# A nanobody against a Nocardioides STAS domain-containing protein

A tyrosine projecting from a helix, with an arginine beside it, was the landmark of this site on a STAS domain-containing protein from Nocardioides.

Target sequence, possibly one domain of the protein: MELVDNDGAIELTGRLDGRSSAEVREALYDHIERHPDEDVRVDVTHVESIDVTALNLLAAAALKVRRAGGQVVLVGCSPALRRVVAYRGWRRLFRLERAASE

Starting nanobody: QVQLVESGGGLVQAGGSLRLSCAASGITLNLFIVGWYRQAPGKERELVAGIDTSKGETYYADSVKGRFTISRDNAKNTVYLQMNSLKPEDTAVYYCAAFPKDNIMAEYWGQGTQVTVSS

The two are predicted to dock like this:
């Protein structure tokens, strides 16, 4: 799993599991501290797999962002990820956007 | 080969009940997040109910809460949807879907079973 933190967006590539999701969580929390009340964009277009542990960590981070006055924006979600987000009732917790055209 | 086979659909009068079954082969459903989805003609497929097999946690859409119950039988590798107090608005093709817990971006779908609720 690779993480690139651009000012205003976090880009993820590869496989998200428990250890790599802890790195993502820390990046999100650091971003919130630097940019309170702002939306946090997380680009998952190039993510190959996410386990349940990783998804739960993302949801916990998204709740913290919401309490700080922003919202996590998931960019480039696969159809399966969209359905699991709906299954958990997290439609108000995440905002889903299409990946930009390359 | 992974297969999910839905059964139990049919025609029923409003106020009636049906129980849908989703029987799996080629996978063990207790390692999956499992959901029931439905699609009415001209509408998008929507989540109806789901179950997290590791914690037993369930989810229901607001439109079915209190009327539908999702459950599982691990010995039969089957997930059920008990549908009570059916309404014409519940008319749709019902699909079973399974998402592996180690990669929820993968998905397996059944072919669907028709449920028709007459007034």
């Amino acid at each position: 799993m690779e993480l690139v933190d651009n000012d205003g967006a976090i880009e993820l590539t590869g496989r998200l599991d428990g250890r790599s999701s802890a790195e993502v969580r820390e990046a999100l929390y650091d971003h919130i501290e630097r940019h309170p009340d702002e939306d946090v964009r997380v680009d998952v277009t190039h993510v190959e797999s996410i386990d349940v542990t990783a998804l739960n960590l993302l949801a916990a981070a998204a709740l913290k962002v919401r309490r700080a006055g922003g919202q996590v924006v998931l960019v480039g979600c696969s159809p399966a990820l969209r359905r699991v987000v709906a299954y958990r009732g997290w439609r108000r917790l995440f905002r889903l956007e299409r990946a930009a055209s390359e | 080969q992974v297969q999910l086979v839905e059964s139990g659909g049919g025609l029923v009068q409003a106020g009636g009940s049906l129980r849908l079954s989703c029987a799996a082969s080629g996978i063990t459903l207790n390692l999956f997040i499992v959901g029931w989805y439905r699609q009415a003609p001209g509408k998008e497929r929507e989540l109806v109910a789901g179950i997290d097999t590791s914690k037993g946690e369930t989810y229901y859409a607001d439109s079915v809460k209190g009327r539908f119950t999702i459950s599982r039988d691990n010995a039969k590798n089957t997930v059920y949807l008990q549908m009570n107090s059916l309404k014409p608005e519940d008319t749709a093709v019902y699909y079973c879907a399974a998402f592996p817990k180690d990669n929820i971006m993968a998905e397996y779908w059944g072919q669907g079973t028709q449920v028709t609720v007459s007034s």

Numbering ran sequentially along each chain, without an antibody scheme. All structures were computed, and each outcome came from comparing predicted interfaces, with nothing measured.

At the start, target Tyr87 lay against binder Ile33, Leu47 and Tyr59. The nanobody's third binding loop, CDR3, followed the target loop from Val47 to Val52 and reached the helix bearing Ala80, Arg83 and Val84. Binder framework residues Tyr37 and Trp109 also leaned on target Arg83. Each variant was made from the running best, initially the starting design, and compared with it.

## Variant 1

Combining p.Ile33Val in CDR1, p.Ile51Phe in CDR2 and p.Ile104Tyr in CDR3 was predicted to weaken binding greatly. Binder Ile33 and the backbone of Ile51 had engaged target Tyr87, while binder Ile104 had nestled among target Ile50, Leu55 and Val84. The variant could not be placed reliably. Tyrosine may have been too large for that hydrophobic patch, but its effect was not isolated.

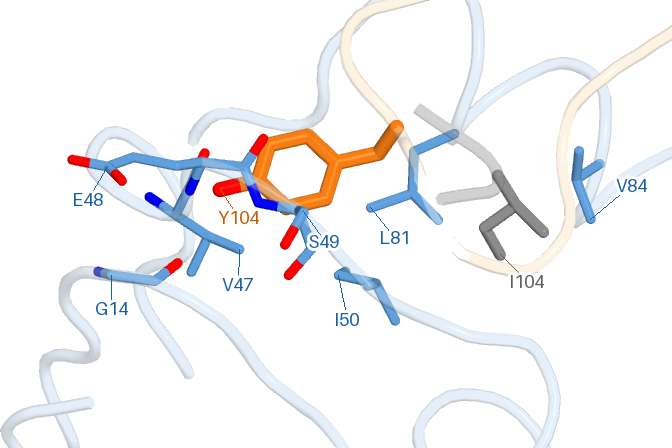
The p.Ile104Tyr change, laid onto the earlier pose near target Ile50, Leu81 and Val84, with the old side chain gray, the new one orange and target residues blue. Dashes in these pictures mark polar contacts in a single prediction; the text goes by what most predictions agree on, which may be fewer bonds.

## Variant 2

With p.Gly50Arg in CDR2 and p.Phe99Tyr and p.Asp102Arg in CDR3, the design ranked far worse. Binder Phe99 had covered target Ala80, Arg83 and Val84, whereas the other two residues had only grazed the target. No dependable complex emerged. Adding arginines near a site bearing Arg83 and Arg88 could have caused repulsion or crowding.

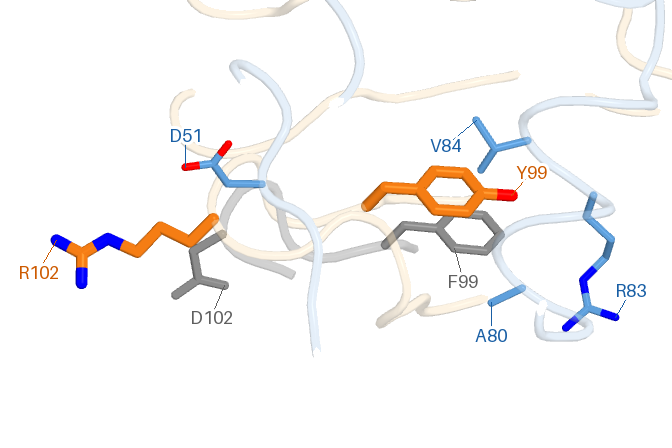
The p.Phe99Tyr and p.Asp102Arg changes with target Asp51, Ala80, Arg83 and Val84.

## Variant 3

The single CDR2 change p.Asp52Gln left predicted binding about the same. Glutamine kept the backbone hydrogen bond to target Tyr87 but, being neutral, gave up the salt bridge to target Arg88. That charge pair therefore seemed dispensable in the starting design, which remained the running best.

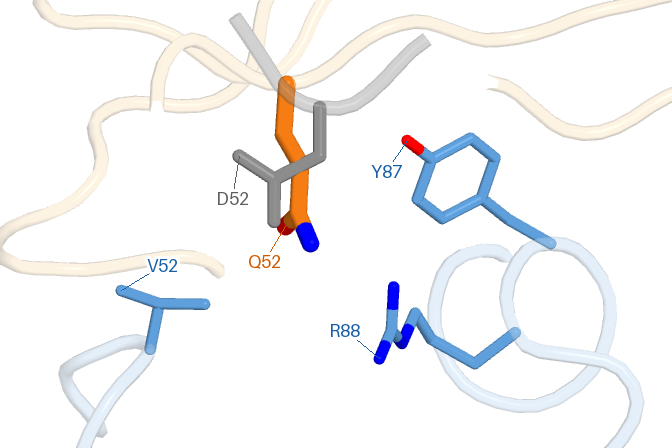
The p.Asp52Gln change beside target Val52, Tyr87 and Arg88.

## Variant 4

In CDR1, p.Ile33Met was predicted to strengthen binding and was carried forward. Both side chains rested on target Tyr87. Binder Val34 gained a backbone hydrogen bond to that tyrosine and binder Glu44 a salt bridge to target Arg98, while binder Phe99 left target Ala80. Flexible, unbranched methionine may have let the tyrosine settle closer to the nanobody's backbone.

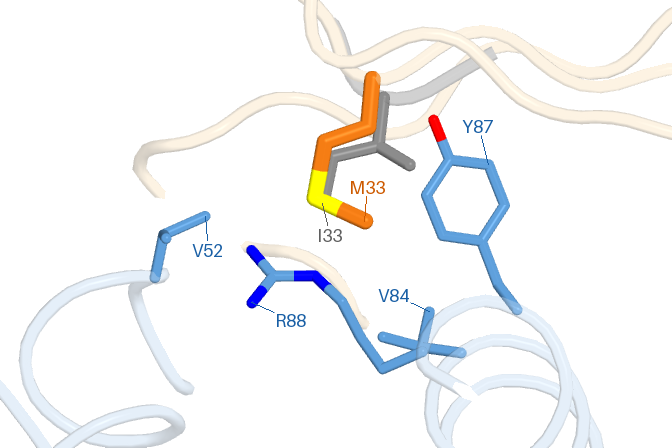
The p.Ile33Met change among target Val52, Val84, Tyr87 and Arg88.

## Variant 5

Predicted binding after p.Ile51Leu and p.Asp52Tyr in CDR2 and p.Glu107Tyr in CDR3 was much weaker. In the running best, binder Ile51 had made a backbone hydrogen bond to target Tyr87, which binder Asp52 by then only brushed. Binder Glu107 had lain on target Ala80 and paired with Arg83. Tyrosine could not replace that charge, but without a trustworthy pose the cause stayed open.

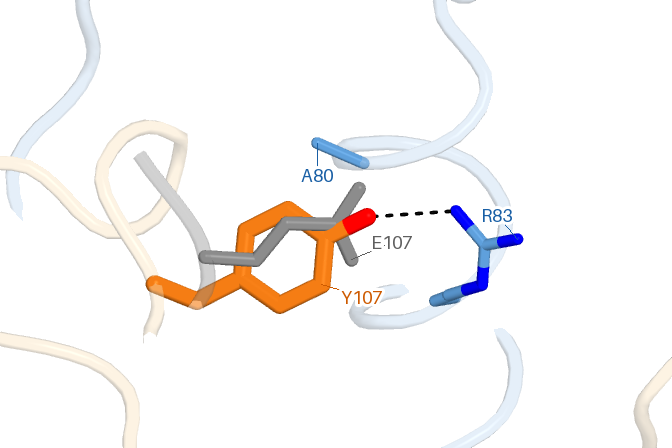
The p.Glu107Tyr change next to target Ala80 and Arg83.

## Variant 6

The CDR3 change p.Met105Leu improved the modelled interface and joined the running best. Methionine had rested against target Ser49 and Ile50; leucine kept both and also reached target Leu81. Its branched tip probably fitted better between the target's loop and helix.

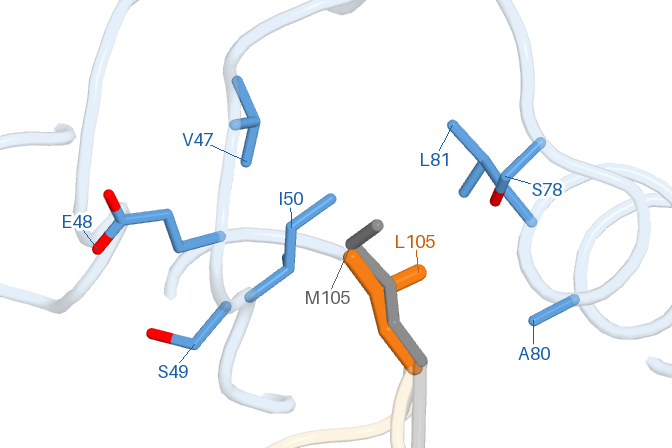
The p.Met105Leu change with target Ser49, Ile50, Ala80 and Leu81.

## Variant 7

A design carrying p.Ile51Trp and p.Tyr59Val in CDR2 and p.Lys101Leu in CDR3 was expected to be a stronger binder, and all three were kept. Binder Trp51 preserved the backbone hydrogen bond to target Tyr87, while Val59 surrendered most of the old contact with target Tyr87 and Arg88. Nearby, binder Met33 reached Arg88, and binder Asp52 gained packing and a backbone hydrogen bond with Tyr87.

Binder Leu101 held target Val52 as lysine had, through backbone pairing and side-chain contact. Leucine plausibly suited that nonpolar partner better, though the credit could not be divided.

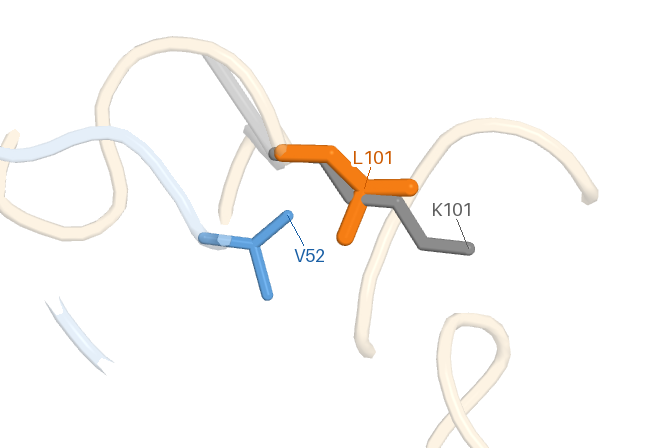
The p.Lys101Leu change against target Val52.

## Variant 8

On its own, p.Asp102Asn in CDR3 made no appreciable difference to the ranking and was not kept. Either residue only skimmed target Ile50 and Asp51. Removing a negative charge near that aspartate might have helped in principle, but the position was apparently too peripheral.

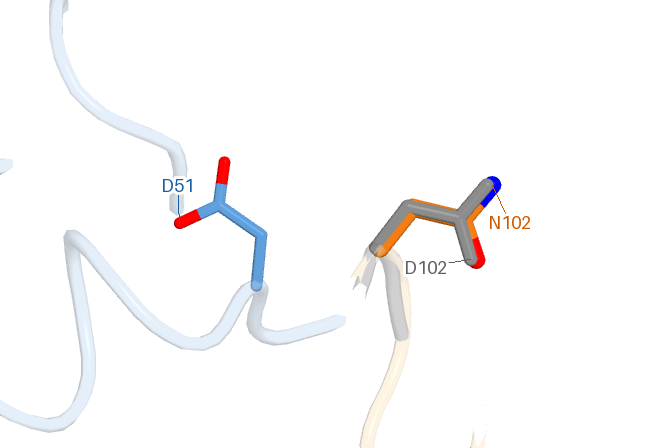
The p.Asp102Asn change near target Asp51.

## Variant 9

Together, p.Gly35Tyr in CDR1 and p.Gly50Asp and p.Ser54Lys in CDR2 ranked far worse. Both binder glycines had sat just within reach of target Tyr87, and binder Ser54 had hydrogen-bonded to target Arg88. The new placement was uncertain. Added side chains may have crowded Tyr87, or lysine may have repelled Arg88.

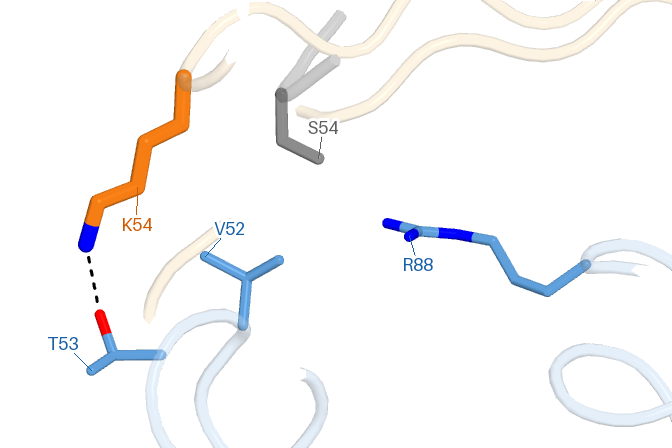
The p.Ser54Lys change with target Val52, Thr53 and Arg88.

## Variant 10

Under p.Phe32Tyr in CDR1 and p.Trp51Ile and p.Asp52Asn in CDR2, the modelled interface deteriorated. Binder position 32 had no consistent contact either way, and position 51 kept its backbone hydrogen bond. Binder Asn52, however, lost the salt bridge to target Arg88 and nearly all contact with Tyr87, while binder Met33 and Ser54 also let go of Arg88. This wider loosening seemed a likelier cause than charge alone, given variant 3.

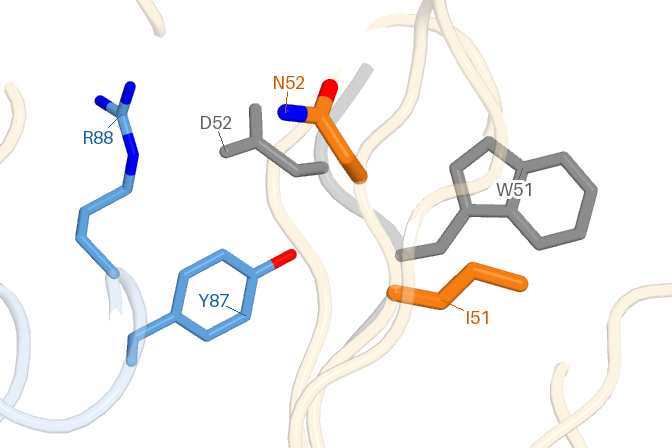
The p.Asp52Asn and p.Trp51Ile changes beside target Tyr87 and Arg88.

## Variant 11

Shrinking three side chains, through p.Leu31Gly in CDR1 and p.Phe99Leu and p.Ile104Val in CDR3, was predicted to strengthen binding and gave the new running best. Binder position 31 still had no stable contact. Binder Phe99 had been lying on target Tyr87, whereas Leu99 only grazed target Val84, and binder Met33 lost target Arg88. Binder Val104 kept isoleucine's backbone pairing with target Ile50 and its packing against Ile50, Leu55 and Val84. These contacts did not explain the gain.

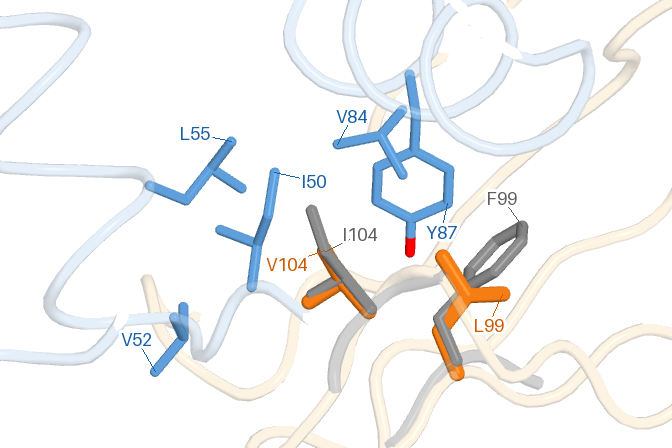
The p.Ile104Val and p.Phe99Leu changes among target Ile50, Leu55, Val84 and Tyr87.

## Variant 12

With p.Leu101Ala alone in CDR3, the nanobody was expected to be a much weaker binder. Leucine had covered target Val52 while their backbones hydrogen-bonded, and the alanine variant found no convincing placement. Since alanine could offer the same backbone bond, the missing side-chain bulk was the likely cause.

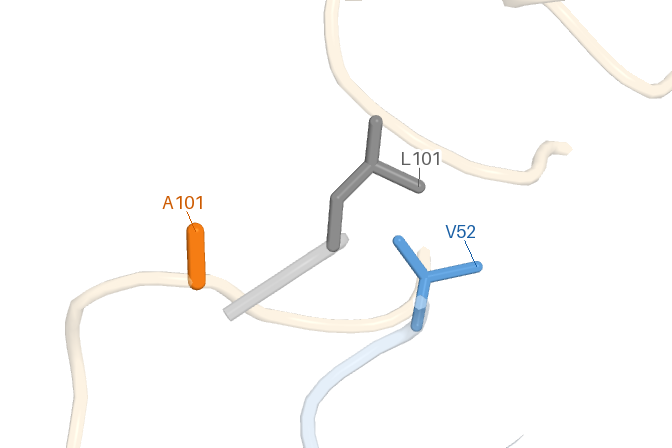
The p.Leu101Ala change, laid onto the earlier pose beside target Val52.

## Variant 13

The changes p.Met33Leu, p.Asp52Asn and p.Asp102Leu, one in each CDR, made predicted binding far weaker. Binder Met33 and Asp52 had both held target Tyr87, with Asp52 also paired to Arg88, while binder Asp102 had been marginal. No reliable structure was available to inspect. Disturbing two neighbours of Tyr87 at once was a plausible cause.

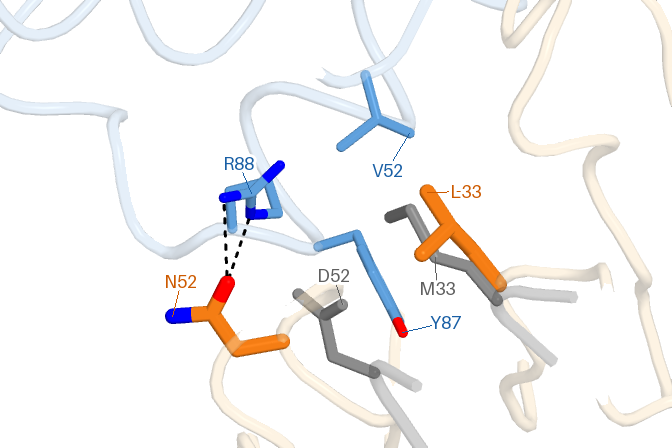
The p.Asp52Asn and p.Met33Leu changes with target Val52, Tyr87 and Arg88.

## Variant 14

When p.Lys55Tyr in CDR2 accompanied p.Asn103Asp and p.Glu107Trp in CDR3, the modelled interface deteriorated sharply. Binder Tyr55 only brushed target Asn56 and Arg88, where lysine had packed against Arg88, although binder Asp52 gained packing there. Binder Asp103 kept asparagine's contacts with target Ser49 and Ile50. Binder Trp107 spread over target Ala80, Arg83 and Val84 and hydrogen-bonded to the Ala80 backbone, but lost the Arg83 salt bridge. That loss, or the new negative charge near target Glu48 and Asp51, may have outweighed the added contact.

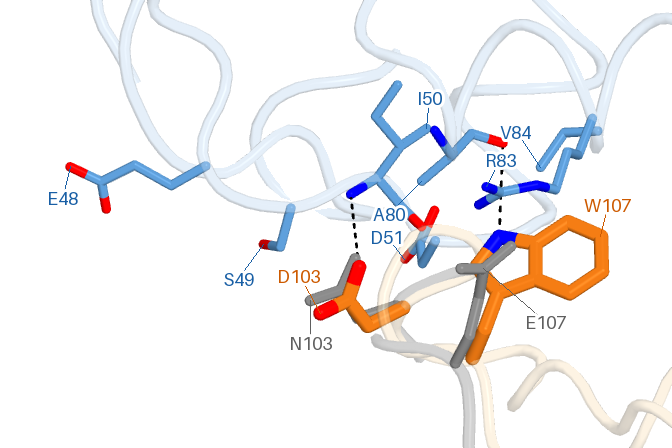
The p.Asn103Asp and p.Glu107Trp changes with target Glu48 to Asp51, Ala80, Arg83 and Val84.

## Variant 15

The CDR3 variant p.Leu101Phe ranked worse. Phenylalanine retained both the backbone bond and the packing with target Val52, yet binder Asp52 lost its hold on target Tyr87 and binder Ser54 its hydrogen bond to target Arg88. The larger ring may have shifted the target away from CDR2.

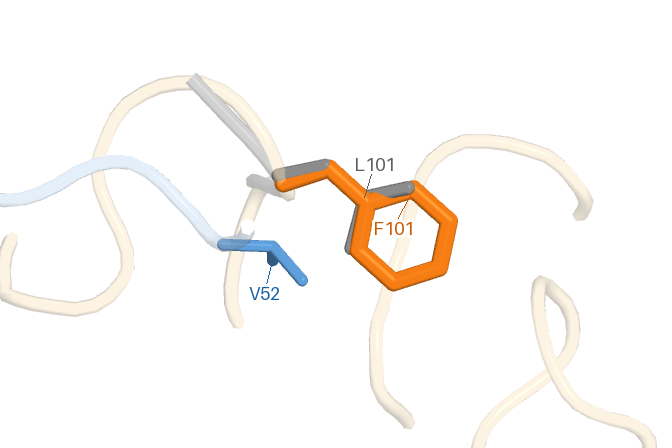
The p.Leu101Phe change against target Val52.

## Variant 16

Also in CDR3, p.Asn103Ser was predicted to weaken binding greatly. Asparagine had lain on target Ser49 and hydrogen-bonded to the Ile50 backbone, which serine scarcely reached. Binder Asp52, Lys55 and Val104 lost packing with target Tyr87, Arg88 and Leu55, respectively. New contacts from binder Met33, Tyr37 and Leu47 to the target helix did not compensate, suggesting that asparagine's reach helped align the whole interface.

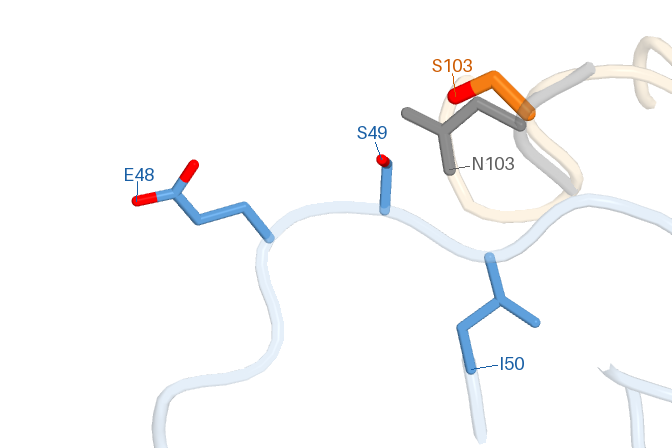
The p.Asn103Ser change alongside target Glu48, Ser49 and Ile50.

## Variant 17

Introducing p.Asp52Tyr in CDR2 with p.Asn103Phe and p.Val104Leu in CDR3 left predicted binding much weaker. Binder Asp52 had engaged target Tyr87 and Arg88, and binder Asn103 and Val104 had both bonded to the target Ile50 backbone. The variant had no credible pose. Phenylalanine could not supply asparagine's side-chain hydrogen bond, and any of the larger residues might have caused crowding.

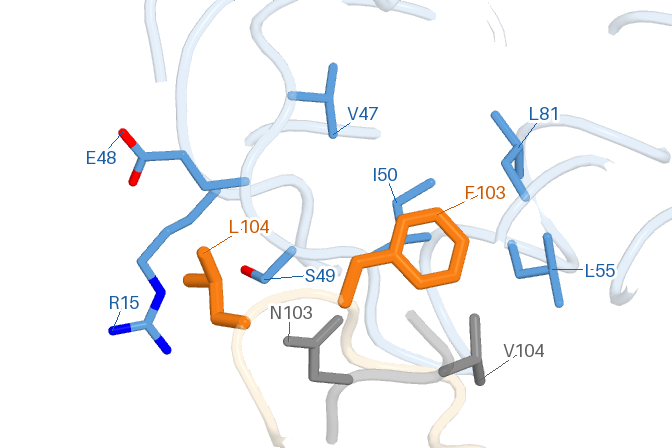
The p.Asn103Phe and p.Val104Leu changes, laid onto the earlier pose near target Ser49, Ile50, Leu55 and Leu81.

## Variant 18

The nanobody bearing p.Asp52Glu and p.Ser54Asp in CDR2 and p.Val104Ile in CDR3 was expected to be a far weaker binder. Binder Glu52 kept the salt bridge to target Arg88 but lost the backbone bond to Tyr87. Binder Asp54 lacked serine's hydrogen bond to Arg88 and hardly met target Val52, and binder Lys55 also left Arg88. Binder Ile104 lost target Leu55. Since earlier designs had accommodated Ile104, the CDR2 changes seemed the likelier cause.

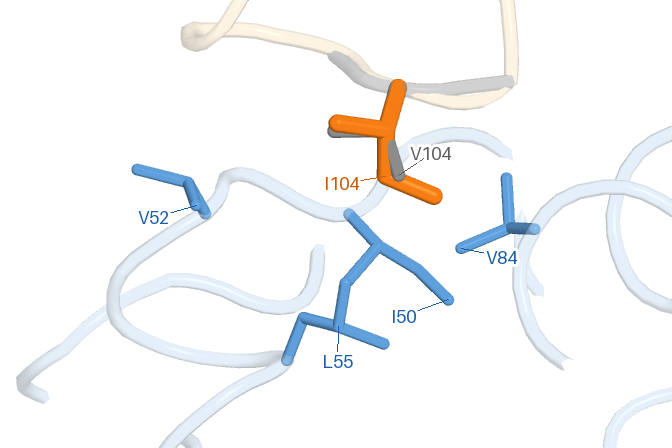
The p.Val104Ile change among target Ile50, Val52, Leu55 and Val84.

## Variant 19

Across the three CDRs, p.Gly35Leu, p.Ser54Asn and p.Leu101Lys gave a design that ranked worse. Binder Leu35 reached target Tyr87, but binder Val34 and Trp51 lost their backbone bonds to it, as though leucine had displaced the ring. Binder Asn54 and Lys101 stayed on target Val52, while target Arg88 lost its contacts with binder positions 54 and 55. No single change could be blamed.

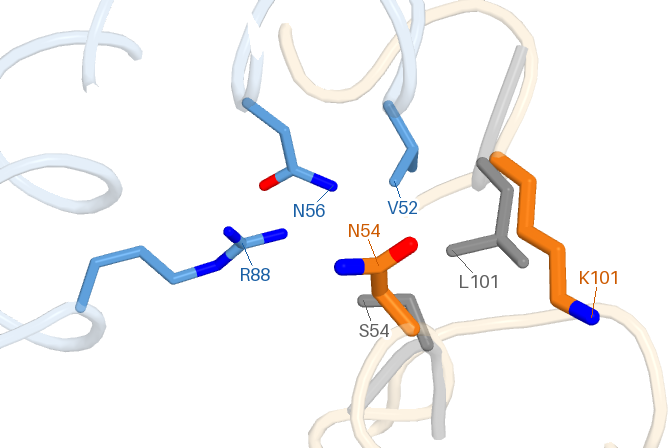
The p.Leu101Lys and p.Ser54Asn changes with target Val52, Asn56 and Arg88.

## The overall best design

Variant 11 was the overall best, ranking far better than the start and having a confidently predicted interface. It carried p.Leu31Gly, p.Ile33Met, p.Ile51Trp, p.Tyr59Val, p.Phe99Leu, p.Lys101Leu, p.Ile104Val and p.Met105Leu.

Final sequence: QVQLVESGGGLVQAGGSLRLSCAASGITLNGFMVGWYRQAPGKERELVAGWDTSKGETVYADSVKGRFTISRDNAKNTVYLQMNSLKPEDTAVYYCAALPLDNVLAEYWGQGTQVTVSS

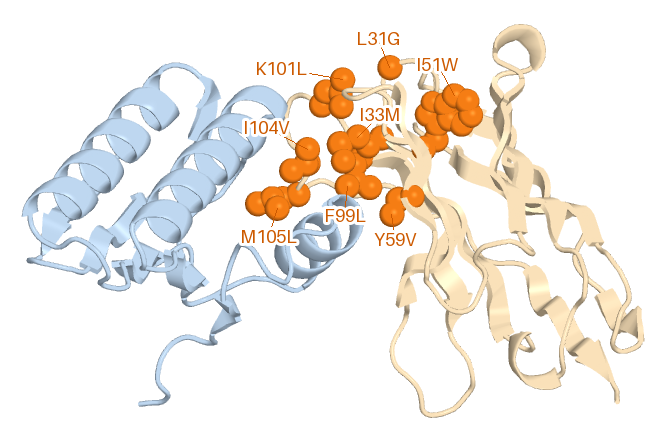
The whole final complex, with the target pale blue, the binder pale orange and side chains that differ from the start as orange spheres.

## What this target wanted from a binder

The predictions favored enclosing target Tyr87 with binder Met33 and Leu47 and with backbone hydrogen bonds from binder positions 34, 51 and 52. Beside it, target Arg88 was met by binder Asp52, Ser54 and Lys55. Glutamine was tolerated at position 52 early on, but every later combination altering these three residues ranked worse.

Along the target loop, the predictions favored binder Leu101 against target Val52, with alanine apparently too small and phenylalanine too large, and binder Asn103 to reach the target Ile50 backbone. Compact aliphatic residues came next: binder Val104 against target Ile50, Leu55 and Val84, and binder Leu105 extending to target Leu81. At target Arg83, the best design retained binder Tyr37, Trp109 and the acidic Glu107.

The clearest changes to avoid were shortening binder Asn103 and moving far from leucine's size at position 101. On evidence from combined changes only, the predictions also disfavored replacing binder Gly35 or Gly50, putting a charge at position 54, and placing aromatic rings at positions 52, 103, 104 or 107.